The target is an EthD domain-containing protein from Actinomycetes.

Target sequence: MIRVTFLYPKTAESTFDMDYYTSTHMPMLAATLGNDCHGWGADKITSGPYEAIGWTLVSNAEAWAAATATGKIRADVANYTNVFPAVAIGDVVSSTSGPAERV

Starting minibinder sequence: SSKKEKQLKRMARQMIEQLVPQIVAQPSEEIVKLYLAMLIPEDLKKLIKELKKEIKKEKDPKRKKAMKLILKVAKEKLAKQ

Structure prediction before any mutation:
């Protein structure tokens, strides 16, 4: 299982619509992943060089490639932010938040 | 538009700065593919353009090799559309 993390840089001009992100964008990504989505989350960053951080748990690299292949997810970014996220991708080694993935 | 072009340039340069050190540390086409997975043709064209410029300037052989690997994968992805 992999975690794809999106880090949205904070700048003097940056904007981020958290309501759209959590109500429309991330649910669309989760629906596109279908059974390969094992959870997602979003943080409004109150301290640090980011406006927001979002993440999704994905079955594997192939599922991620398939979900992003149409460009639909990329095309929606402008609807909630004027910055492009940095991306961090990792293998999940350990987690203590097992019950959260059922929500 | 000029605003869209500036945004694409910033995105491409941000990706180079973020991804190059990671590929220097662990050269992997699979890691590059994951980072580029979200990109559409317009993004890839801009990334390729900026990578070519940076490769010409780059003096560190390890960083240059990493940039060339990213360039290779970006071109391959663009060709598959």
């Amino acid at each position: 299982m992999i975690r794809v993390t999106f880090l949205y840089p904070k700048t003097a001009e940056s904007t981020f619509d958290m309501d759209y992100y959590t109500s429309t964008h991330m649910p669309m990504l989760a629906a596109t992943l279908g059974n390969d989505c094992h959870g997602w989350g979003a943080d409004k960053i109150t301290s640090g060089p980011y406006e927001a951080i979002g993440w999704t748990l994905v079955s594997n690299a192939e599922a991620w490639a398939a979900a992003t292949a149409t460009g639909k997810i990329r095309a929606d970014v402008a609807n909630y932010t004027n910055v492009f996220p940095a991306v961090a991708i990792g293998d999940v080694v350990s987690s203590t938040s097992g019950p959260a993935e059922r929500v | 538009s000029s605003k869209k072009e500036k945004q694409l340039k910033r995105m491409a340069r941000q990706m180079i700065e973020q991804l190059v050190p990671q590929i220097v540390a662990q050269p992997s086409e699979e890691i590059v593919k994951l980072y580029l997975a979200m990109l559409i043709p317009e993004d890839l064209k801009k990334l390729i353009k900026e990578l070519k410029k940076e490769i010409k300037k780059e003096k560190d052989p390890k960083r240059k090799k990493a940039m060339k690997l990213i360039l290779k994968v970006a071109k391959e992805k663009l060709a598959k559309q």

All structures of binder and target here are computed models, and the outcomes drawn from them are predictions, not measurements.

## Variant 1: position 65

Replacing K65->E in binder helix 4 is predicted to be tolerated, ranking about level with the starting design. Neither lysine nor glutamate keeps up any contact with the target, which probably explains why reversing the charge matters so little. The starting design remains the baseline.

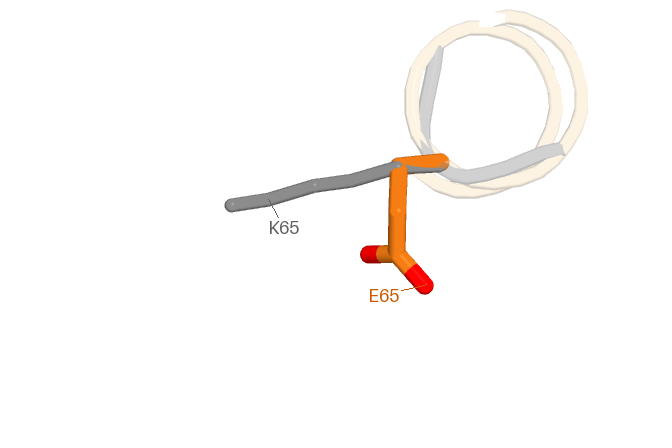
K65->E is shown with the old binder laid onto the new pose, the old side chain gray and the new one orange; target residues, blue in close-ups, are too distant to appear here. Here and below, any dashes link polar atoms that lie close in one sampled model; some don't hold up in repeat predictions, and the text doesn't count them.

## Variant 2: positions 31 and 38

With I31->K and M38->I, the binder ranks higher, and this variant becomes the baseline. Binder position 31, in helix 2, has no lasting target contact before or after. In the following loop, M38 lies against target F6, T68 and R74, while isoleucine keeps T68 and R74 but gives up F6.

A stiffer, branched hydrophobic side chain may suit this loop, or lysine may be a better surface residue for helix 2. Neither replacement can be credited alone.

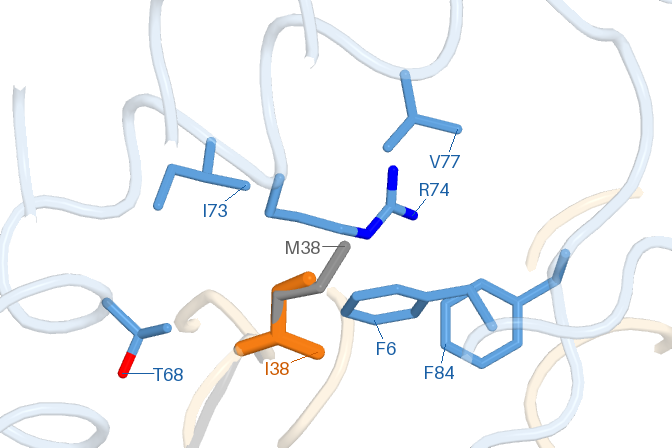
M38->I is shown with target F6, T68, I73, R74, V77 and F84.

## Variant 3: positions 14 and 39

The pair Q14->F and L39->I is predicted to be highly damaging and is dropped. In the baseline, Q14 of binder helix 1 hydrogen-bonds to the backbone of target F84, and binder loop residue L39 just grazes the same residue. The variant cannot be placed reliably on the target, so its contacts are unknown. A phenylalanine side chain cannot form that hydrogen bond, but the altered branching at position 39 could also be responsible.

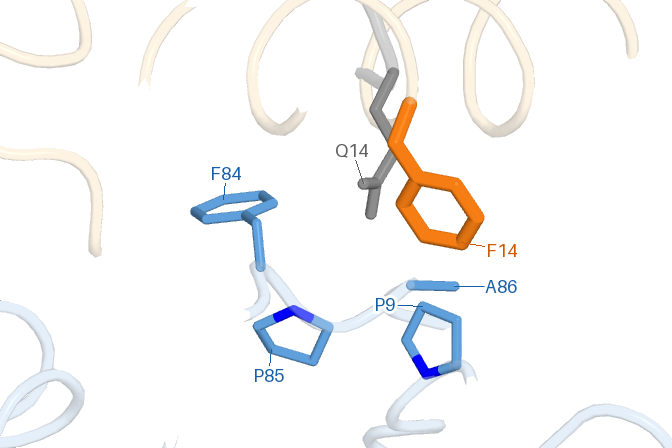
Q14->F is shown beside target P9, F84, P85 and A86.

## Variant 4: positions 10 and 38

Combining R10->K with I38->E is predicted to destabilize the complex, so the baseline stays. Binder position 10 has no persistent target contact with either side chain. At position 38, glutamate still rests against target T68 but loses the contact with target R74, and no salt bridge appears despite the opposite charges. This suggests that the site prefers nonpolar packing, though a contribution from R10->K cannot be excluded.

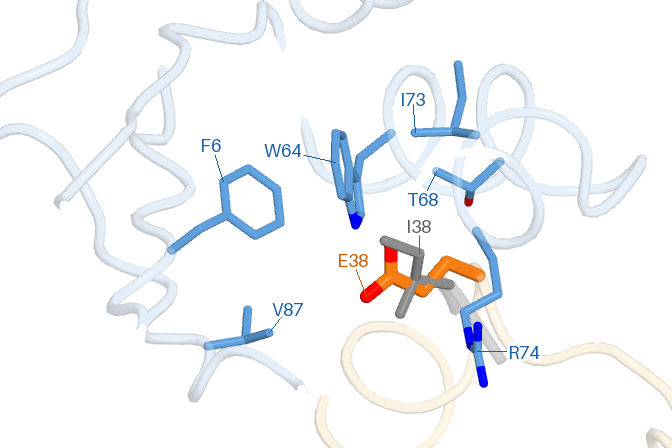
I38->E is shown among target F6, W64, T68, I73, R74 and V87.

## Variant 5: positions 18 and 34

Together, Q18->F and L34->S rank about the same as the baseline and are not carried forward. The binder shifts on the target. Its residue 18 moves from target A86 to P9 and Y50, while residue 34 trades packing against target A61 and I89 for hydrogen bonds to the backbone of target V87.

Binder Q14 gains hydrogen bonds to target T11 and the N82 backbone, and binder A37 meets target V87 while losing its bond to T68. Binder Y35 and I40 lose target V87 and G71, respectively. Gains and losses appear to cancel, so an unchanged rank can conceal a rearranged interface.

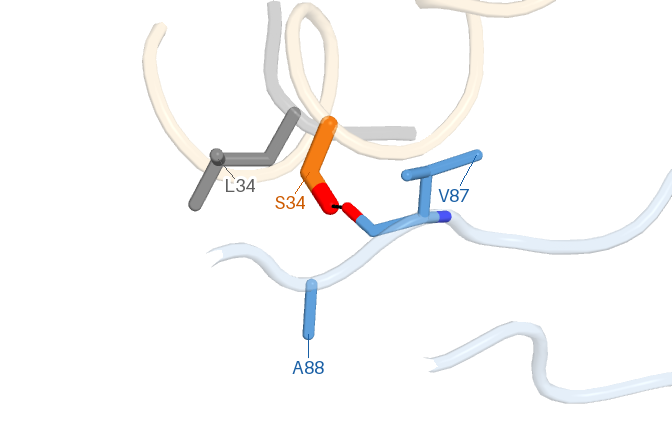
L34->S is shown near target V87 and A88, with the old binder laid onto the new pose.

## Variant 6: positions 35 and 37

Introducing Y35->F and A37->V in binder helix 2 gives a variant that ranks lower and is set aside. Phenylalanine preserves the contact with target V87. Valine touches target A65, but the backbone hydrogen bond from binder position 37 to target T68 disappears. Binder L34 also loses target A61, and binder I38 loses target R74. The bulkier valine may hold the binder away from the target helix, although the missing tyrosine hydroxyl could matter too.

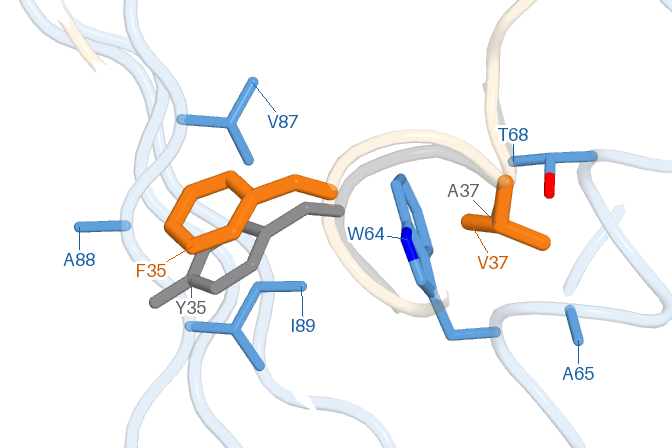
A37->V and Y35->F are shown with target W64, A65, T68, V87, A88 and I89.

## Variant 7: position 37

On its own, A37->K is predicted to destabilize the complex severely, and alanine stays. Binder A37 hydrogen-bonds through its backbone to target T68, whereas the lysine variant yields no dependable binding arrangement. A backbone bond requires close approach, which probably leaves little room for a long, charged side chain.

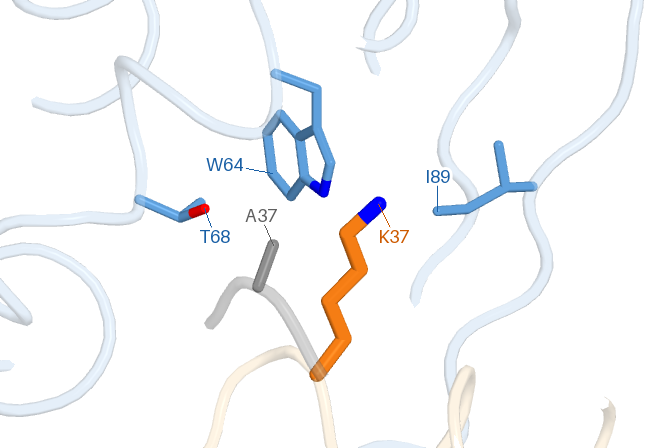
A37->K is shown next to target W64, T68 and I89.

## Variant 8: position 34

The single replacement L34->F in binder helix 2 ranks lower, leaving the baseline unchanged. Both side chains sit against target A61 and I89, so the contacts do not explain the drop. A flat, rigid ring may simply fit this patch less well than leucine.

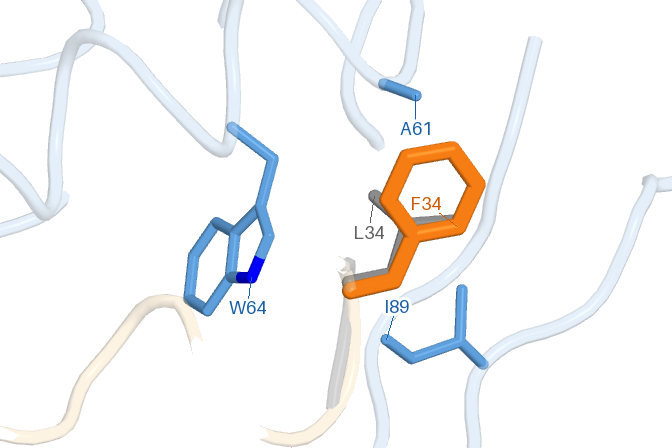
L34->F is shown with target A61, W64 and I89.

## Variant 9: positions 14 and 39

Pairing Q14->Y with L39->I ranks far lower, and neither is kept. The baseline's hydrogen bond from binder Q14 to the target F84 backbone and the light touch of binder L39 give way to a complex too uncertain to interpret. As in variant 3, an aromatic residue at 14 comes with isoleucine at 39, so the cause could be either or both.

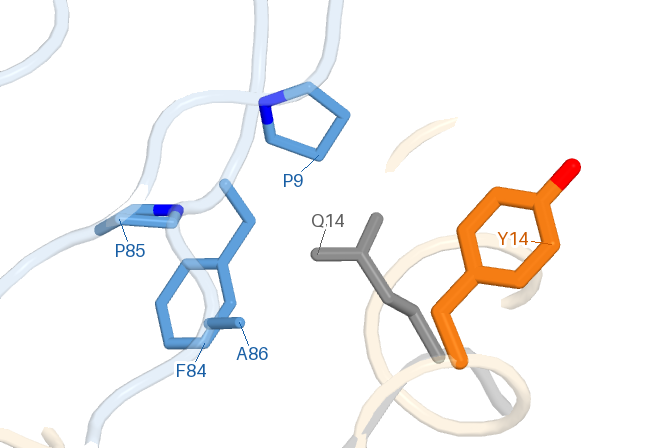
Q14->Y is shown by target P9, F84, P85 and A86, with the variant laid onto the earlier design's pose.

## Variant 10: positions 14 and 40

Q14->M with I40->V is predicted to be tolerated, but brings no clear gain and is not adopted. Methionine exchanges the hydrogen bond to the target F84 backbone for glancing contacts with target P9 and F84. In the binder loop, valine keeps target R74 but no longer reaches G71. The position 14 hydrogen bond thus seems dispensable in this combination, and its loss alone is unlikely to explain variants 3 and 9.

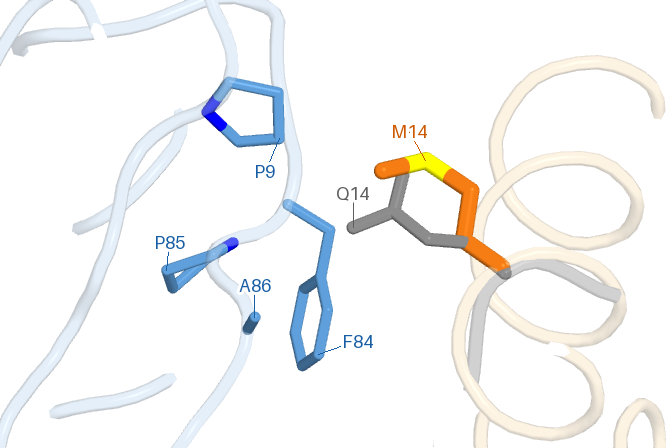
Q14->M is shown alongside target P9, F84, P85 and A86.

## Variant 11: position 22

In binder helix 1, Q22->V is predicted to be advantageous and enters the baseline. Glutamine only brushes target V87, valine has no sustained target contact, and binder Y35 loses its packing against V87. These contacts do not account for the gain, which might arise within the binder itself.

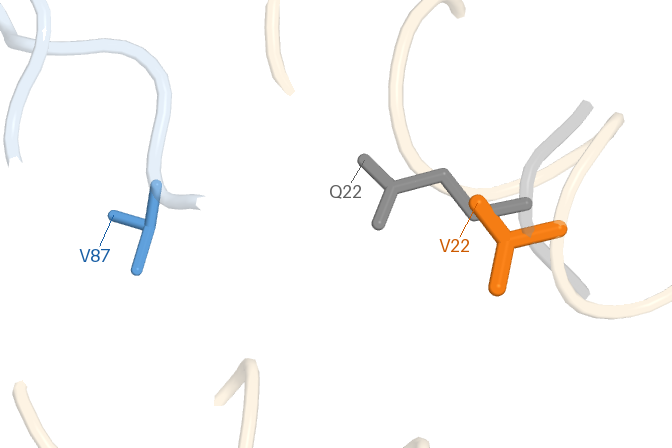
Q22->V is shown with target V87.

## Variant 12: position 14

Made alone, Q14->K is predicted to be damaging, so glutamine is retained. In the current baseline, binder Q14 hydrogen-bonds to the backbone of target F84 and P85, while lysine finds no stable partner. Binder Y35 regains target V87, but D43 in binder helix 3 loses its packing against target R74. Lysine seems to offer neither the backbone bonding of glutamine nor the light nonpolar contact of methionine.

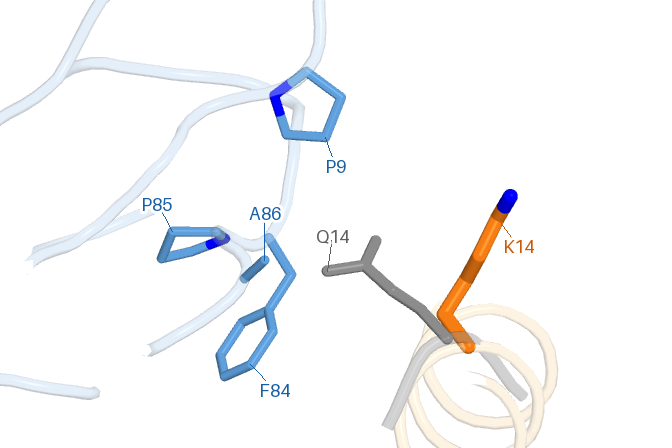
Q14->K is shown near target P9, F84, P85 and A86.

## Variant 13: positions 11 and 40

A binder carrying M11->V and I40->Q ranks lower, and the baseline holds. Valine in helix 1 still meets target F84, as methionine does. Glutamine keeps target R74 but loses G71, and binder L34 loses target W64. Since G71 is also lost in the tolerated variant 10, likelier causes are the polarity of glutamine or the smaller surface that valine offers F84.

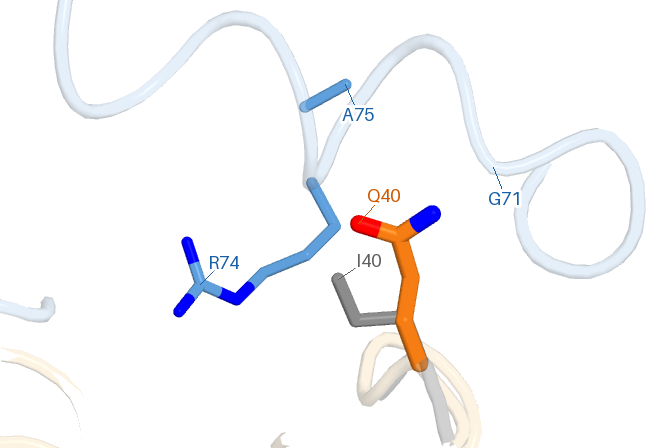
I40->Q is shown with target G71, R74 and A75.

## Variant 14: positions 18 and 32

The replacements Q18->N and V32->A are predicted to stabilize the complex greatly, and both join the baseline. In binder helix 1, asparagine retains the packing against target A86 and the hydrogen bond to the V87 backbone, and adds packing against V87. Binder R10 gains a hydrogen bond to the target N82 backbone, while binder Q14 settles against target F84 and P85.

An amide shorter by one carbon plausibly draws the helix closer to this target loop and strand. Binder position 32 has no regular target contact in either form, but alanine could help the helices adjust, so the credit belongs to the pair.

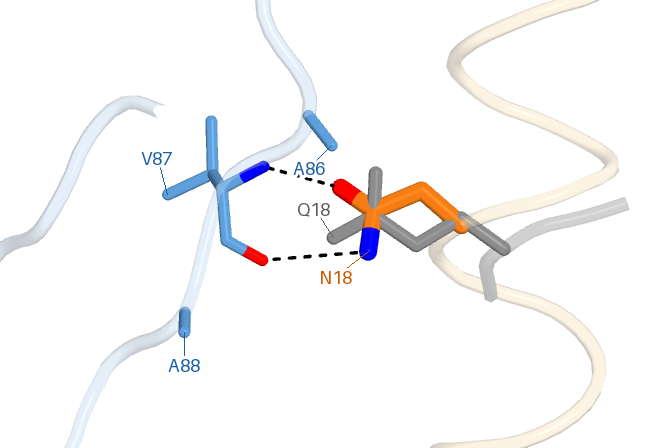
Q18->N is shown beside target A86, V87 and A88.

## Variant 15: position 11

With M11->Y, the design ranks lower, so methionine stays. Tyrosine keeps target F84 and also reaches R74. However, binder R10 loses its bond to the target N82 backbone, and binder Q14 loses its packing against target F84 and P85, though it gains a hydrogen bond to the P85 backbone. The ring may prop helix 1 away from its close fit, costing more than the added contacts provide.

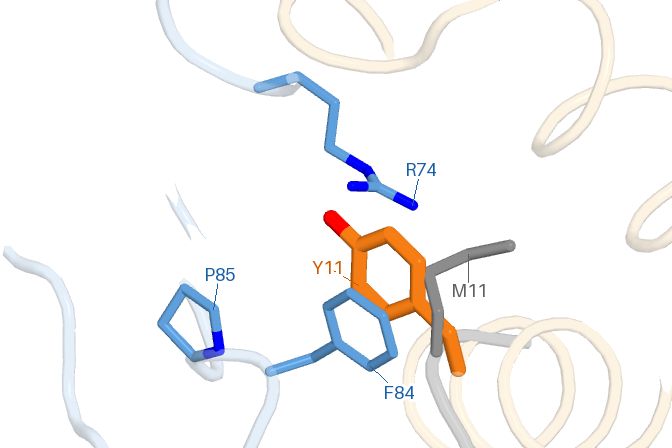
M11->Y is shown among target R74, F84 and P85.

## Variant 16: positions 38 and 40

In the binder loop, I38->T plus I40->Q is predicted to be severely damaging and is discarded. Baseline I38 contacts target T68 and R74, and I40 contacts target G71 and R74; the variant has no trustworthy placement. Making both positions polar probably weakens the nonpolar packing around the arginine's long side chain. That agrees with variants 4 and 13, although none of these isolates a loop replacement.

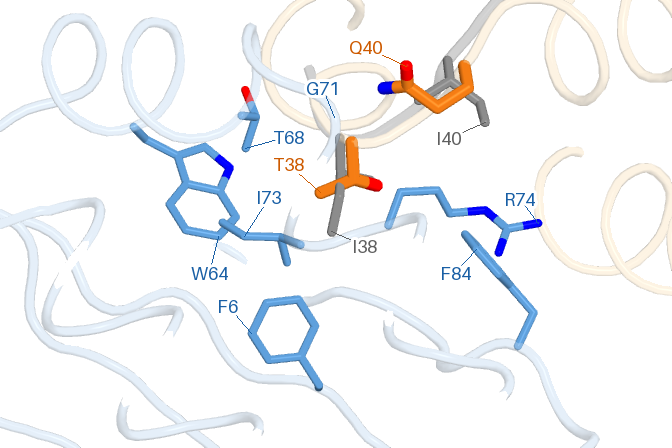
I38->T and I40->Q are shown with target residues including T68, G71, I73 and R74.

## Variant 17: positions 37 and 43

A37->F together with D43->Y ranks far lower, leaving the baseline in place. Binder A37 supplies the backbone hydrogen bond to target T68, and binder D43 lies against target R74 and forms a salt bridge with it. The variant's contacts cannot be assigned with confidence. Crowding at 37 would fit the valine and lysine results, and tyrosine removes the charge needed for the salt bridge, so either could contribute.

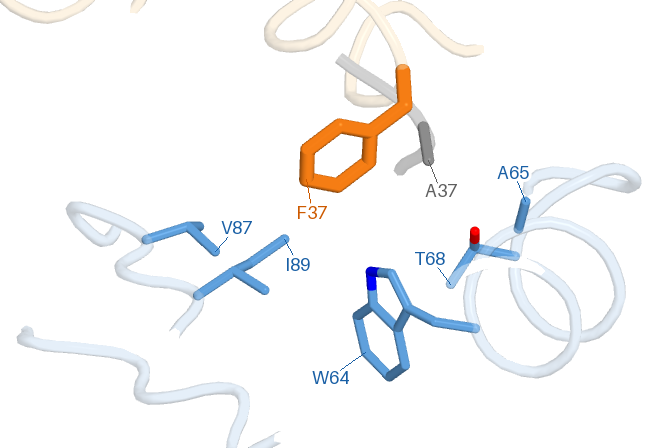
A37->F is shown with target W64, A65, T68, V87 and I89.

## Variant 18: positions 35 and 40

Making Y35->E and I40->L is predicted to destabilize the complex strongly, and neither is retained. In this baseline, binder Y35 rests against target V87 and I89 and hydrogen-bonds to the I89 backbone, whereas glutamate merely skims V87. Leucine keeps target R74 but loses G71. Binder R10 also loses its bond to target N82, and binder Q14 its packing against target F84 and P85. Putting a charge against the hydrophobic strand is the likelier cause, though leucine is not tested separately.

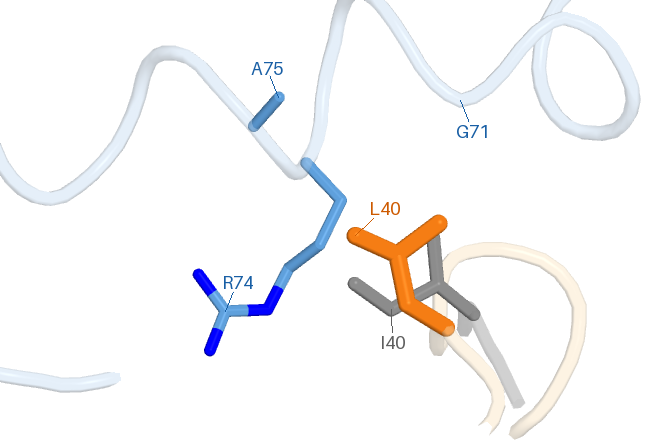
I40->L is shown next to target G71, R74 and A75.

## Variant 19: positions 35 and 39

The combination of Y35->E and L39->M ranks far lower, and the baseline stands. Binder Y35 covers target V87 and I89 in the baseline, and binder L39 lies against target F84, but no convincing complex emerges for the variant. A second large drop with glutamate at 35 strengthens the case for tyrosine, without clearing methionine at 39.

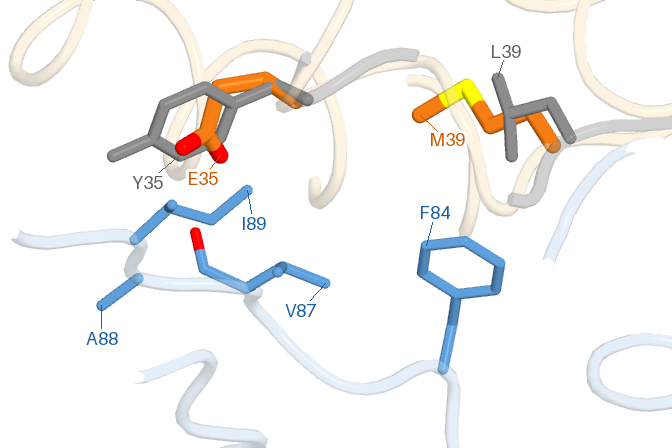
Y35->E and L39->M are shown with target F84, V87, A88 and I89.

## The overall best design

Variant 14 is the overall best, carrying Q18->N, Q22->V, I31->K, V32->A and M38->I. It ranks far higher than the starting design, and its interface is predicted with confidence.

Final sequence: SSKKEKQLKRMARQMIENLVPVIVAQPSEEKAKLYLAILIPEDLKKLIKELKKEIKKEKDPKRKKAMKLILKVAKEKLAKQ

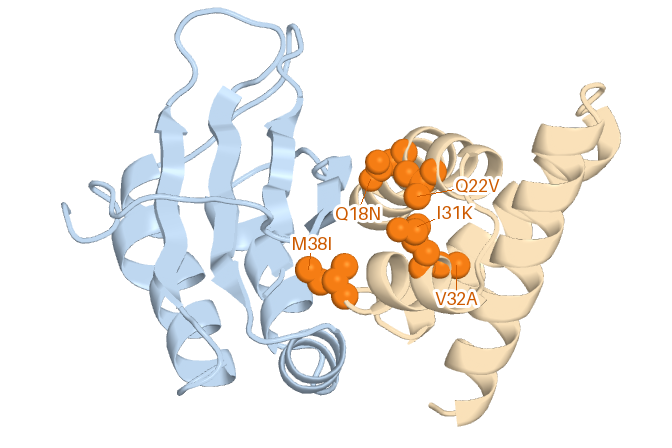
The whole final complex is shown with the target pale blue, the binder pale orange and the side chains that differ from the start as orange spheres.

## What this target wants from a binder

Along the target's loop and strand from N82 to I89, the predictions favor a mix of hydrogen bonds to the backbone and close packing. Binder R10, Q14, N18 and Y35 bond to the backbone of target N82, F84, V87 and I89, respectively. Binder M11, M15 and L39 give target F84 flexible nonpolar neighbours. The binder's Y35 ring covers target V87 and I89, and leucine at 34 fits against target A61, W64 and I89.

On the target's helical side, the predictions favor a small residue at binder position 37, where the alanine backbone bonds to target T68. Target R74 is best met by branched hydrophobic residues at binder positions 38 and 40, with aspartate at 43 supplying the salt bridge.

The predictions argue most directly against lysine at binder position 37 or 14, tyrosine at 11 and phenylalanine at 34, each tested alone. Paired replacements also caution against other bulky residues at 37, glutamate at 35, polar residues at 38 and 40, and an aromatic residue at 14 combined with isoleucine at 39. Overall, the modelled complexes favor a close fit over added bulk.